Side-chain edits in a minibinder against a Beggiatoa peptidase domain protein

The target was a Peptidase S24/S26A/S26B/S26C domain-containing protein from Beggiatoa.

Target sequence: MSEPSTFFWLTMTSGSMMPLMPPQAKIGVHVIAKTALQMGDIAVFIAENKLIAHRVLRIETDGFWQCGDTNLSASKILYAQLIGKVEQIQTVKNTRFLKKSVYLQRSIARCNHFIVRLYPRYPRFSLFLHHLKYYVLKGLFH

The site was a largely helical stretch near its C-terminus, where aromatic and aliphatic side chains lay among basic ones. The 91-residue starting binder met it with three helices and a long, phenylalanine-rich loop between helices 2 and 3.

Starting binder: DLKKEFRKLMKEFKEKNKDYKEARKNYGDEDDPEVKKTKKKVKKVLAKIMNFFLENFVGGFDFDFDYDFDFDDFDFDGYDEEFDEFLDDLN

All structures and binding effects below came from computation rather than experiment. Each variant was made from the current lead, initially the starting binder, and compared with it.

Variant 1. Taken as a set, F53→L and L54→I in helix 2 and F86→I in helix 3 were predicted to disfavor binding strongly. The binder's F53 had rested on target F114 and L129, and its F86 on F114, L118, Y122 and F125, while L54 only grazed C111. No reliable complex emerged. Removing two rings around target F114 may have been costly, but the edits could not be separated.

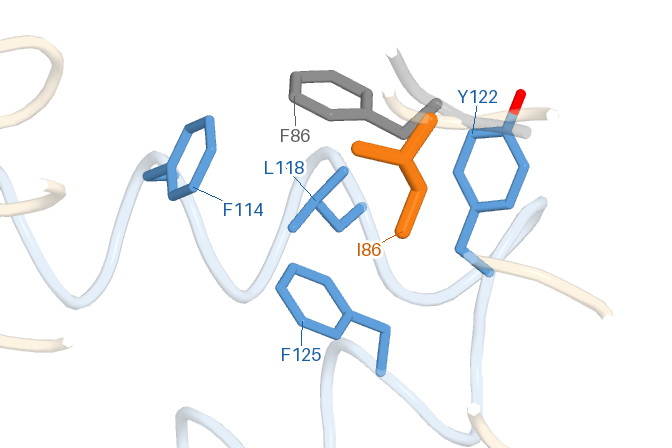
F86→I near target F114, L118, Y122 and F125, with the old side chain gray, the new one orange and target residues blue. In every panel, a dashed line is a polar contact in that particular model; the text goes by what most predictions agree on, which may be fewer bonds.

Variant 2. After F74→A in the loop and F86→S, the modelled interaction was essentially undisturbed. Alanine gave up contacts with target F128, H131, L132 and Y135, while serine kept only Y122 and F125. The binder's D75 formed new hydrogen bonds to target H131 and Y135, perhaps compensating. Neither edit was kept.

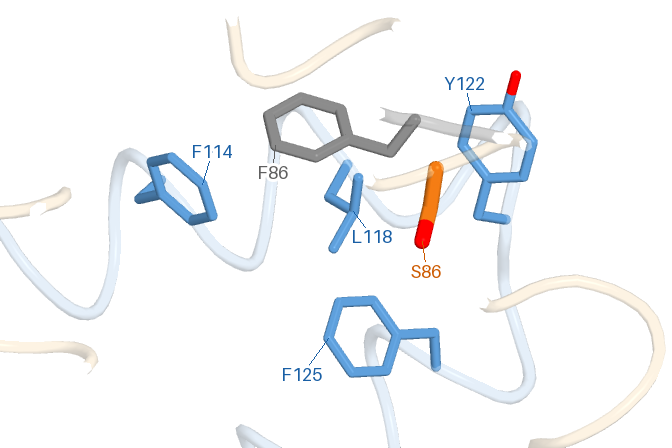
F86→S near target F114, L118, Y122 and F125.

Variant 3. When V58→Y in helix 2 and F63→S in the loop were applied, predicted binding went down sharply. Valine had sat against target R110, C111 and F114, whereas F63 had no stable partner. The variant could not be placed with confidence. A long, polar-tipped tyrosine may have fitted poorly where a compact hydrophobic group had been.

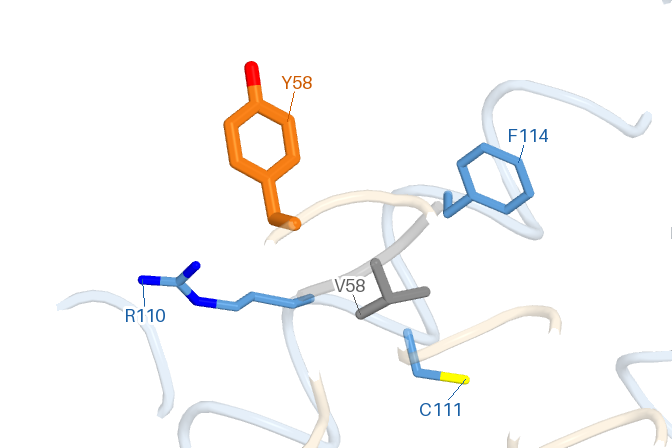
V58→Y near target R110, C111 and F114, with the variant superimposed on the earlier design's pose.

Variant 4. Following the loop edits F61→Y, F69→M and F74→Y, the complex showed greatly impaired predicted binding. Position 61 went from packing against target L104 and S107 to brushing Y103 and S107. Methionine preserved the contact with target Y135, but Y74 retained only H131. The binder's F13 and F53 also lost target F128 and F114, respectively, suggesting that the added hydroxyls or the missing ring had unsettled the wider interface.

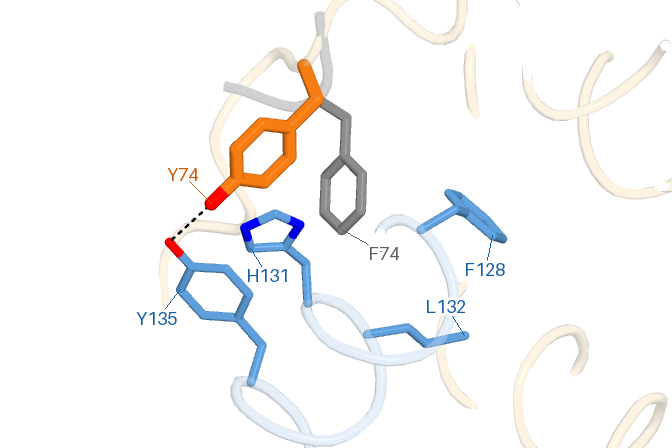
F74→Y near target F128, H131, L132 and Y135.

Variant 5. Against the target, the form with Y67→F in the loop and Y79→F in helix 3 was predicted to perform better than the current lead. Y67 had made no lasting contact, but F67 lay on target L132, Y135 and V136. Position 79 added target F125 to R124 and F128. The binder's F71 spread onto F128, H131 and L132, while its F74 left L132 and Y135. Dropping the hydroxyls plausibly made the rings easier to bury. Both edits entered the new lead.

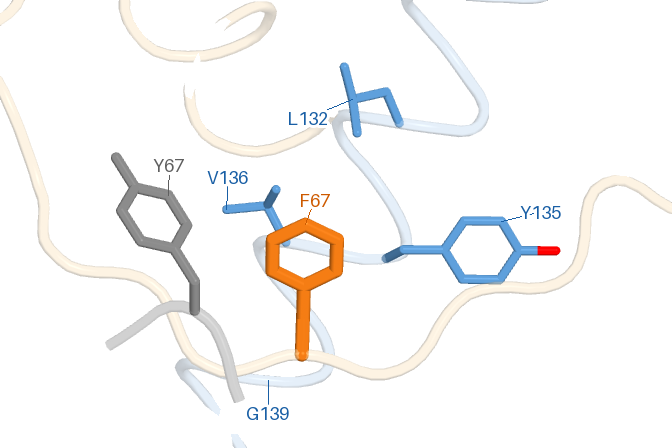
Y67→F near target L132, Y135, V136 and G139, with the old binder superimposed on the new pose.

Variant 6. With M50→Y in helix 2 and E85→V and F86→Y in helix 3, the binder's computed hold loosened greatly. Y50 reached beyond target L132 to K133 and V136, but V85 nearly lost Y122, and Y86 lost F114. The binder's M10 and F71 both left target F128, and its I49 left L132. The bulkier residue at 50 may have gained contacts at its neighbors' expense.

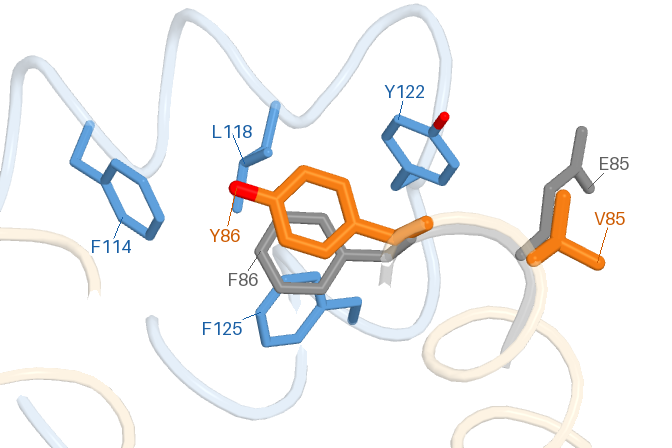
F86→Y and E85→V near target F114, L118, Y122 and F125.

Variant 7. Taken together, F53→G, the loop edit D66→H and F83→R in helix 3 appeared in the model to disfavor binding heavily. F53 had covered target C111, F114 and L129, F83 had met F125, and D66 had skimmed G139. No trustworthy pose was found. Glycine removes packing and tends to destabilize helices, and arginine would bring charge to a hydrophobic contact, so either could have contributed.

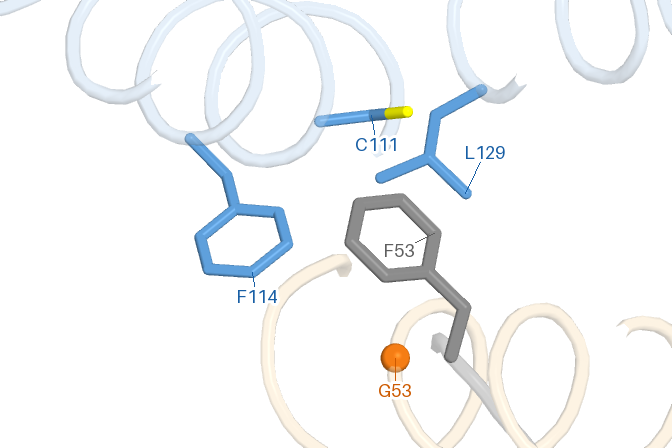
F53→G near target C111, F114 and L129.

Variant 8. Owing to D19→A in helix 1, F53→L and F79→T, the predicted interaction was severely undermined. Position 19 was out of contact before and after. Leucine kept target L129 but lost C111 and F114, and threonine lost R124, F125 and F128. Despite some new loop contacts, the binder's I49 and F67 both left target L132. Leucine probably lacked the ring's reach, and threonine may have been too polar for its surroundings.

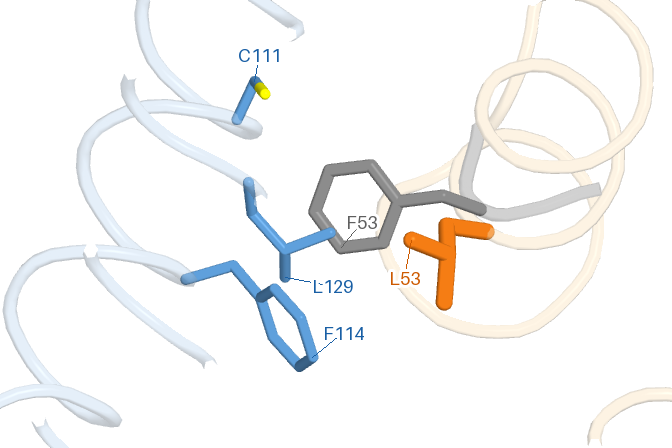
F53→L near target C111, F114 and L129.

Variant 9. Once F63→A and F74→S were applied, computed binding fell steeply. Neither residue at 63 engaged the target steadily. Serine surrendered the contacts of F74 with target L127, F128 and H131, and the binder's F67 left L132. Since variant 2 had tolerated losing the ring at 74, the cost may have depended on serine, the rearranged loop or the loss of F63.

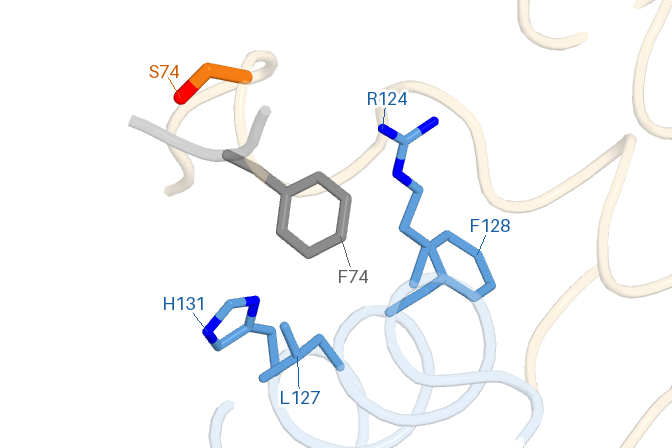
F74→S near target R124, L127, F128 and H131.

Variant 10. Following F6→V in helix 1, F71→L in the loop and E82→D in helix 3, the complex showed much weaker predicted binding. Valine lost target F125, and leucine lost F128, H131, L132 and Y135. Aspartate preserved glutamate's salt bridge to target R124 and its hydrogen bonds to the backbone of R124 and F125. The missing rings were therefore the likelier cause.

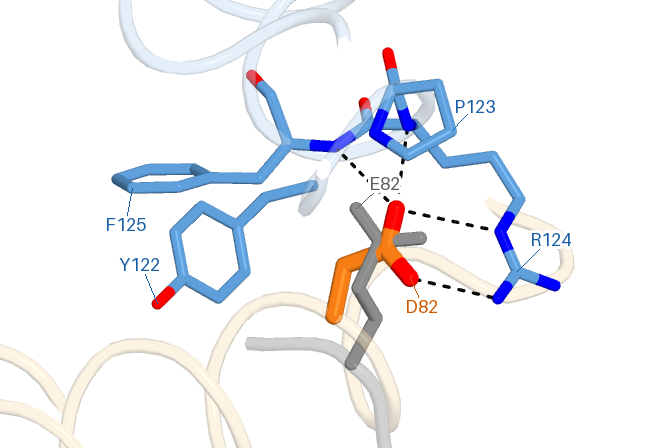
E82→D near target Y122, P123, R124 and F125.

Variant 11. The form with the loop edits G59→H and F67→W, plus E82→L, was predicted to perform far worse than the current lead. G59 had lain just beside target R110, and F67 on L132, Y135 and V136. No dependable pose resulted. Leucine could not have reproduced the polar bonds of E82, and either enlarged loop residue might have caused crowding.

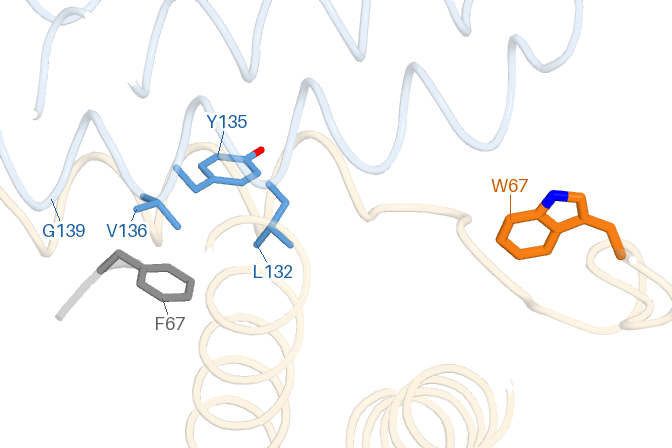
F67→W near target L132, Y135, V136 and G139, with the variant superimposed on the earlier design's pose.

Variant 12. With D19→A and E55→K in helix 2, the modelled hold was about unchanged. Neither position touched the target consistently before or after, which probably explained why charge changes were tolerated. This also made D19→A an unlikely culprit in variant 8. The lead was retained.

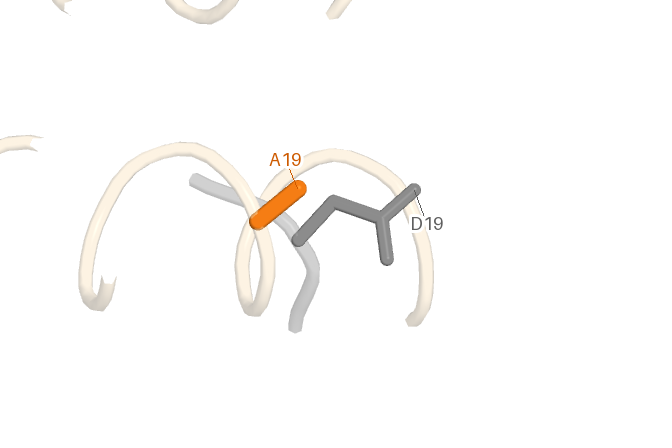
D19→A, with no target residue close enough to be drawn.

Variant 13. Taken as a pair, F61→L and F67→Y were predicted to disfavor binding strongly. In the current lead, F61 packed against target Y103 and made a backbone hydrogen bond to it, whereas leucine lay on L104 and S107. Y67 left target L132 and V136 and only brushed Y135 and G139, and the binder's F71 lost Y135. The restored hydroxyl probably resisted burial.

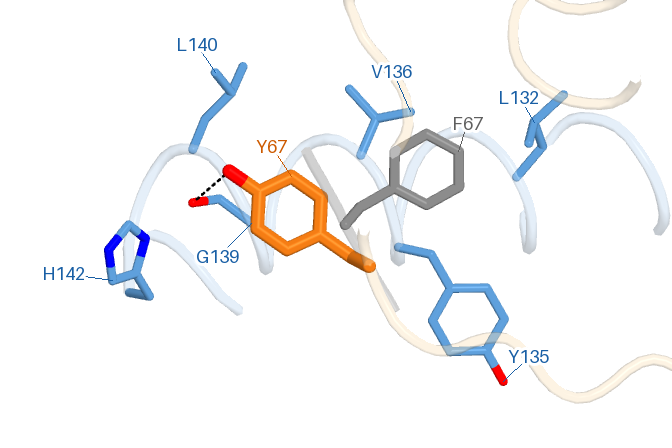
F67→Y near target L132, Y135, V136, G139, L140 and H142.

Variant 14. Due to the loop edits D62→E and F67→Y, the computed interaction was greatly undermined. Position 62 remained out of contact. Y67 kept target V136 but lost L132 and Y135, although the binder's F63 gained V136. Since the accompanying edit was conservative, this strengthened the inference that position 67 suited phenylalanine better than tyrosine.

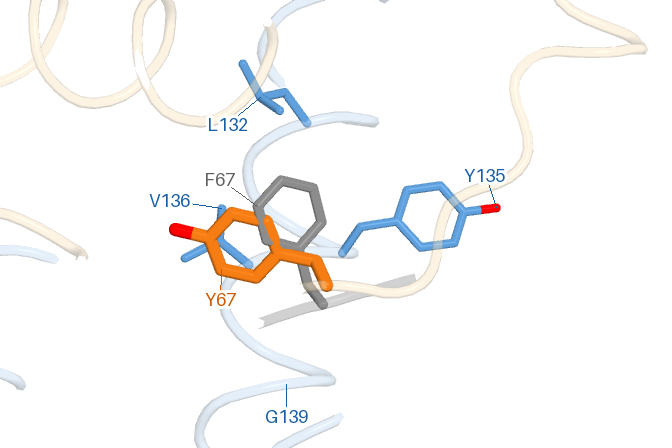
F67→Y near target L132, Y135, V136 and G139.

Variant 15. When G59→W and F65→W in the loop and F79→E were applied, predicted binding dropped sharply. G59 had grazed target R110, F65 had met V136, and F79 had lain on R124, F125 and F128. The binder could not be positioned reliably. Two tryptophans may have crowded the loop, and glutamate, though near an arginine, would also have faced two nonpolar rings.

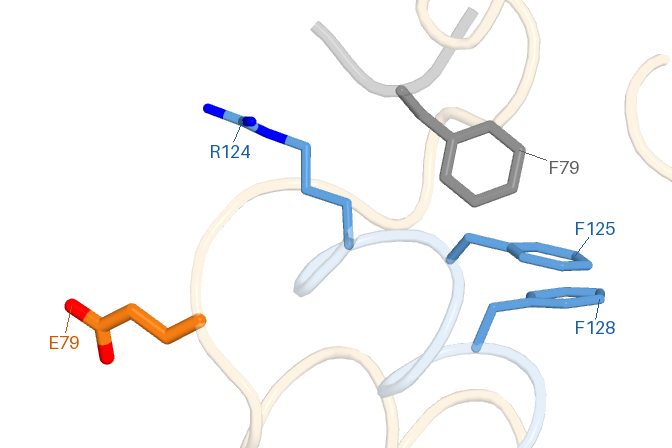
F79→E near target R124, F125 and F128, with the variant superimposed on the earlier design's pose.

Variant 16. Following L54→F, V58→I and F79→V, the complex showed improved predicted binding. L54 had lacked a stable partner in the current lead, but F54 reached target S107 and C111. Isoleucine added F114 to valine's R110 and C111. V79 kept target R124 and F128 but lost F125, and the binder's F67 left L132 while its F63 gained V136. Fuller hydrophobic packing along helix 2 plausibly outweighed the losses. All three edits were carried forward.

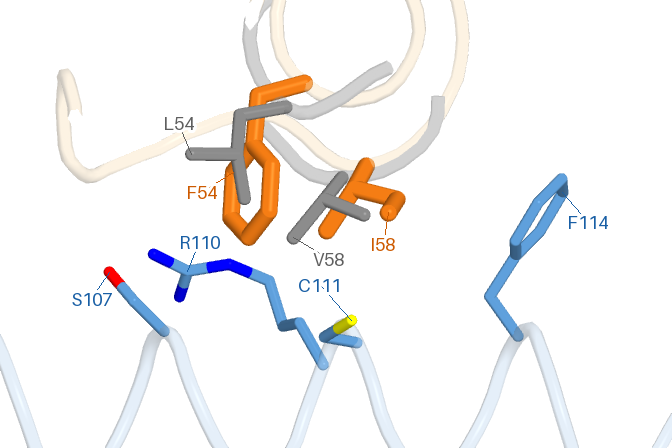
V58→I and L54→F near target S107, R110, C111 and F114.

Variant 17. The form with M50→L, F61→Y and the loop edit D70→L was predicted to perform far worse than the current lead. L50 kept target L132 but traded K133 for V136, and Y61 added Y103 to L104 and S107. Position 70 lost its backbone hydrogen bond to target Y135. The binder's F6, I49 and F65 lost target F125, L132 and V136, respectively. The contacts did not single out one edit.

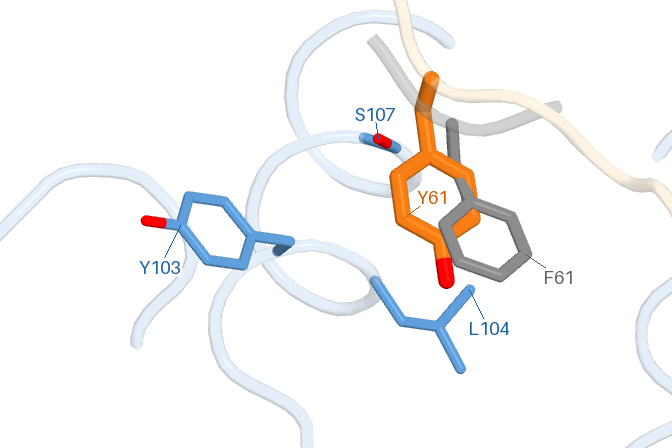
F61→Y near target Y103, L104 and S107.

The best design was variant 16, which differed from the start by L54→F, V58→I, Y67→F and Y79→V. It had a confidently modelled interface and was predicted to bind far better than the starting binder.

Final binder: DLKKEFRKLMKEFKEKNKDYKEARKNYGDEDDPEVKKTKKKVKKVLAKIMNFFFENFIGGFDFDFDFDFDFDDFDFDGVDEEFDEFLDDLN

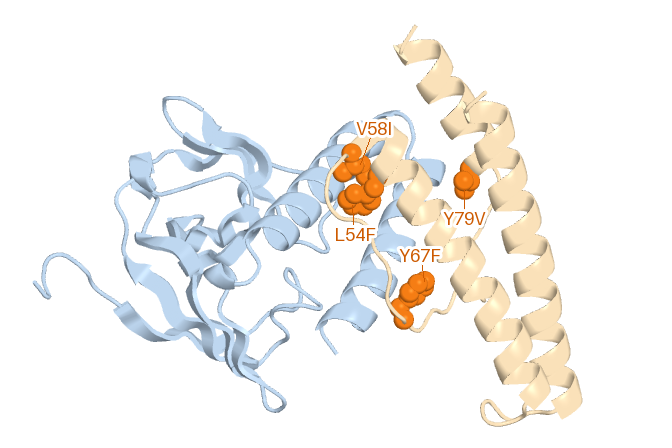
The final complex, with the target pale blue, the binder pale orange and side chains that differ from the start as orange spheres.

Overall, the predictions favored broad hydrophobic coverage, though edits always came in groups and individual preferences remained inferences. On helix 2, they favored phenylalanine at binder position 53 over target F125 and L129, phenylalanine at 54 and isoleucine at 58 around target C111, and methionine at 50 on L132 and K133. In the loop, they favored phenylalanine at 67 against target Y135 and V136 and at 71 across F128, H131, L132 and Y135. Binder position 79 accepted nonpolar residues of different sizes, and the need for rings at 74 and 86 was less certain. At the polar edge, the models retained an acid at binder position 82 beside target R124, and the binder's D89 paired with target R121.

The predictions argued against shrinking binder positions 53 or 71, using tyrosine at 58, 61 or 67, placing threonine or glutamate at 79, and introducing bulky residues at 59 or tryptophans into the loop.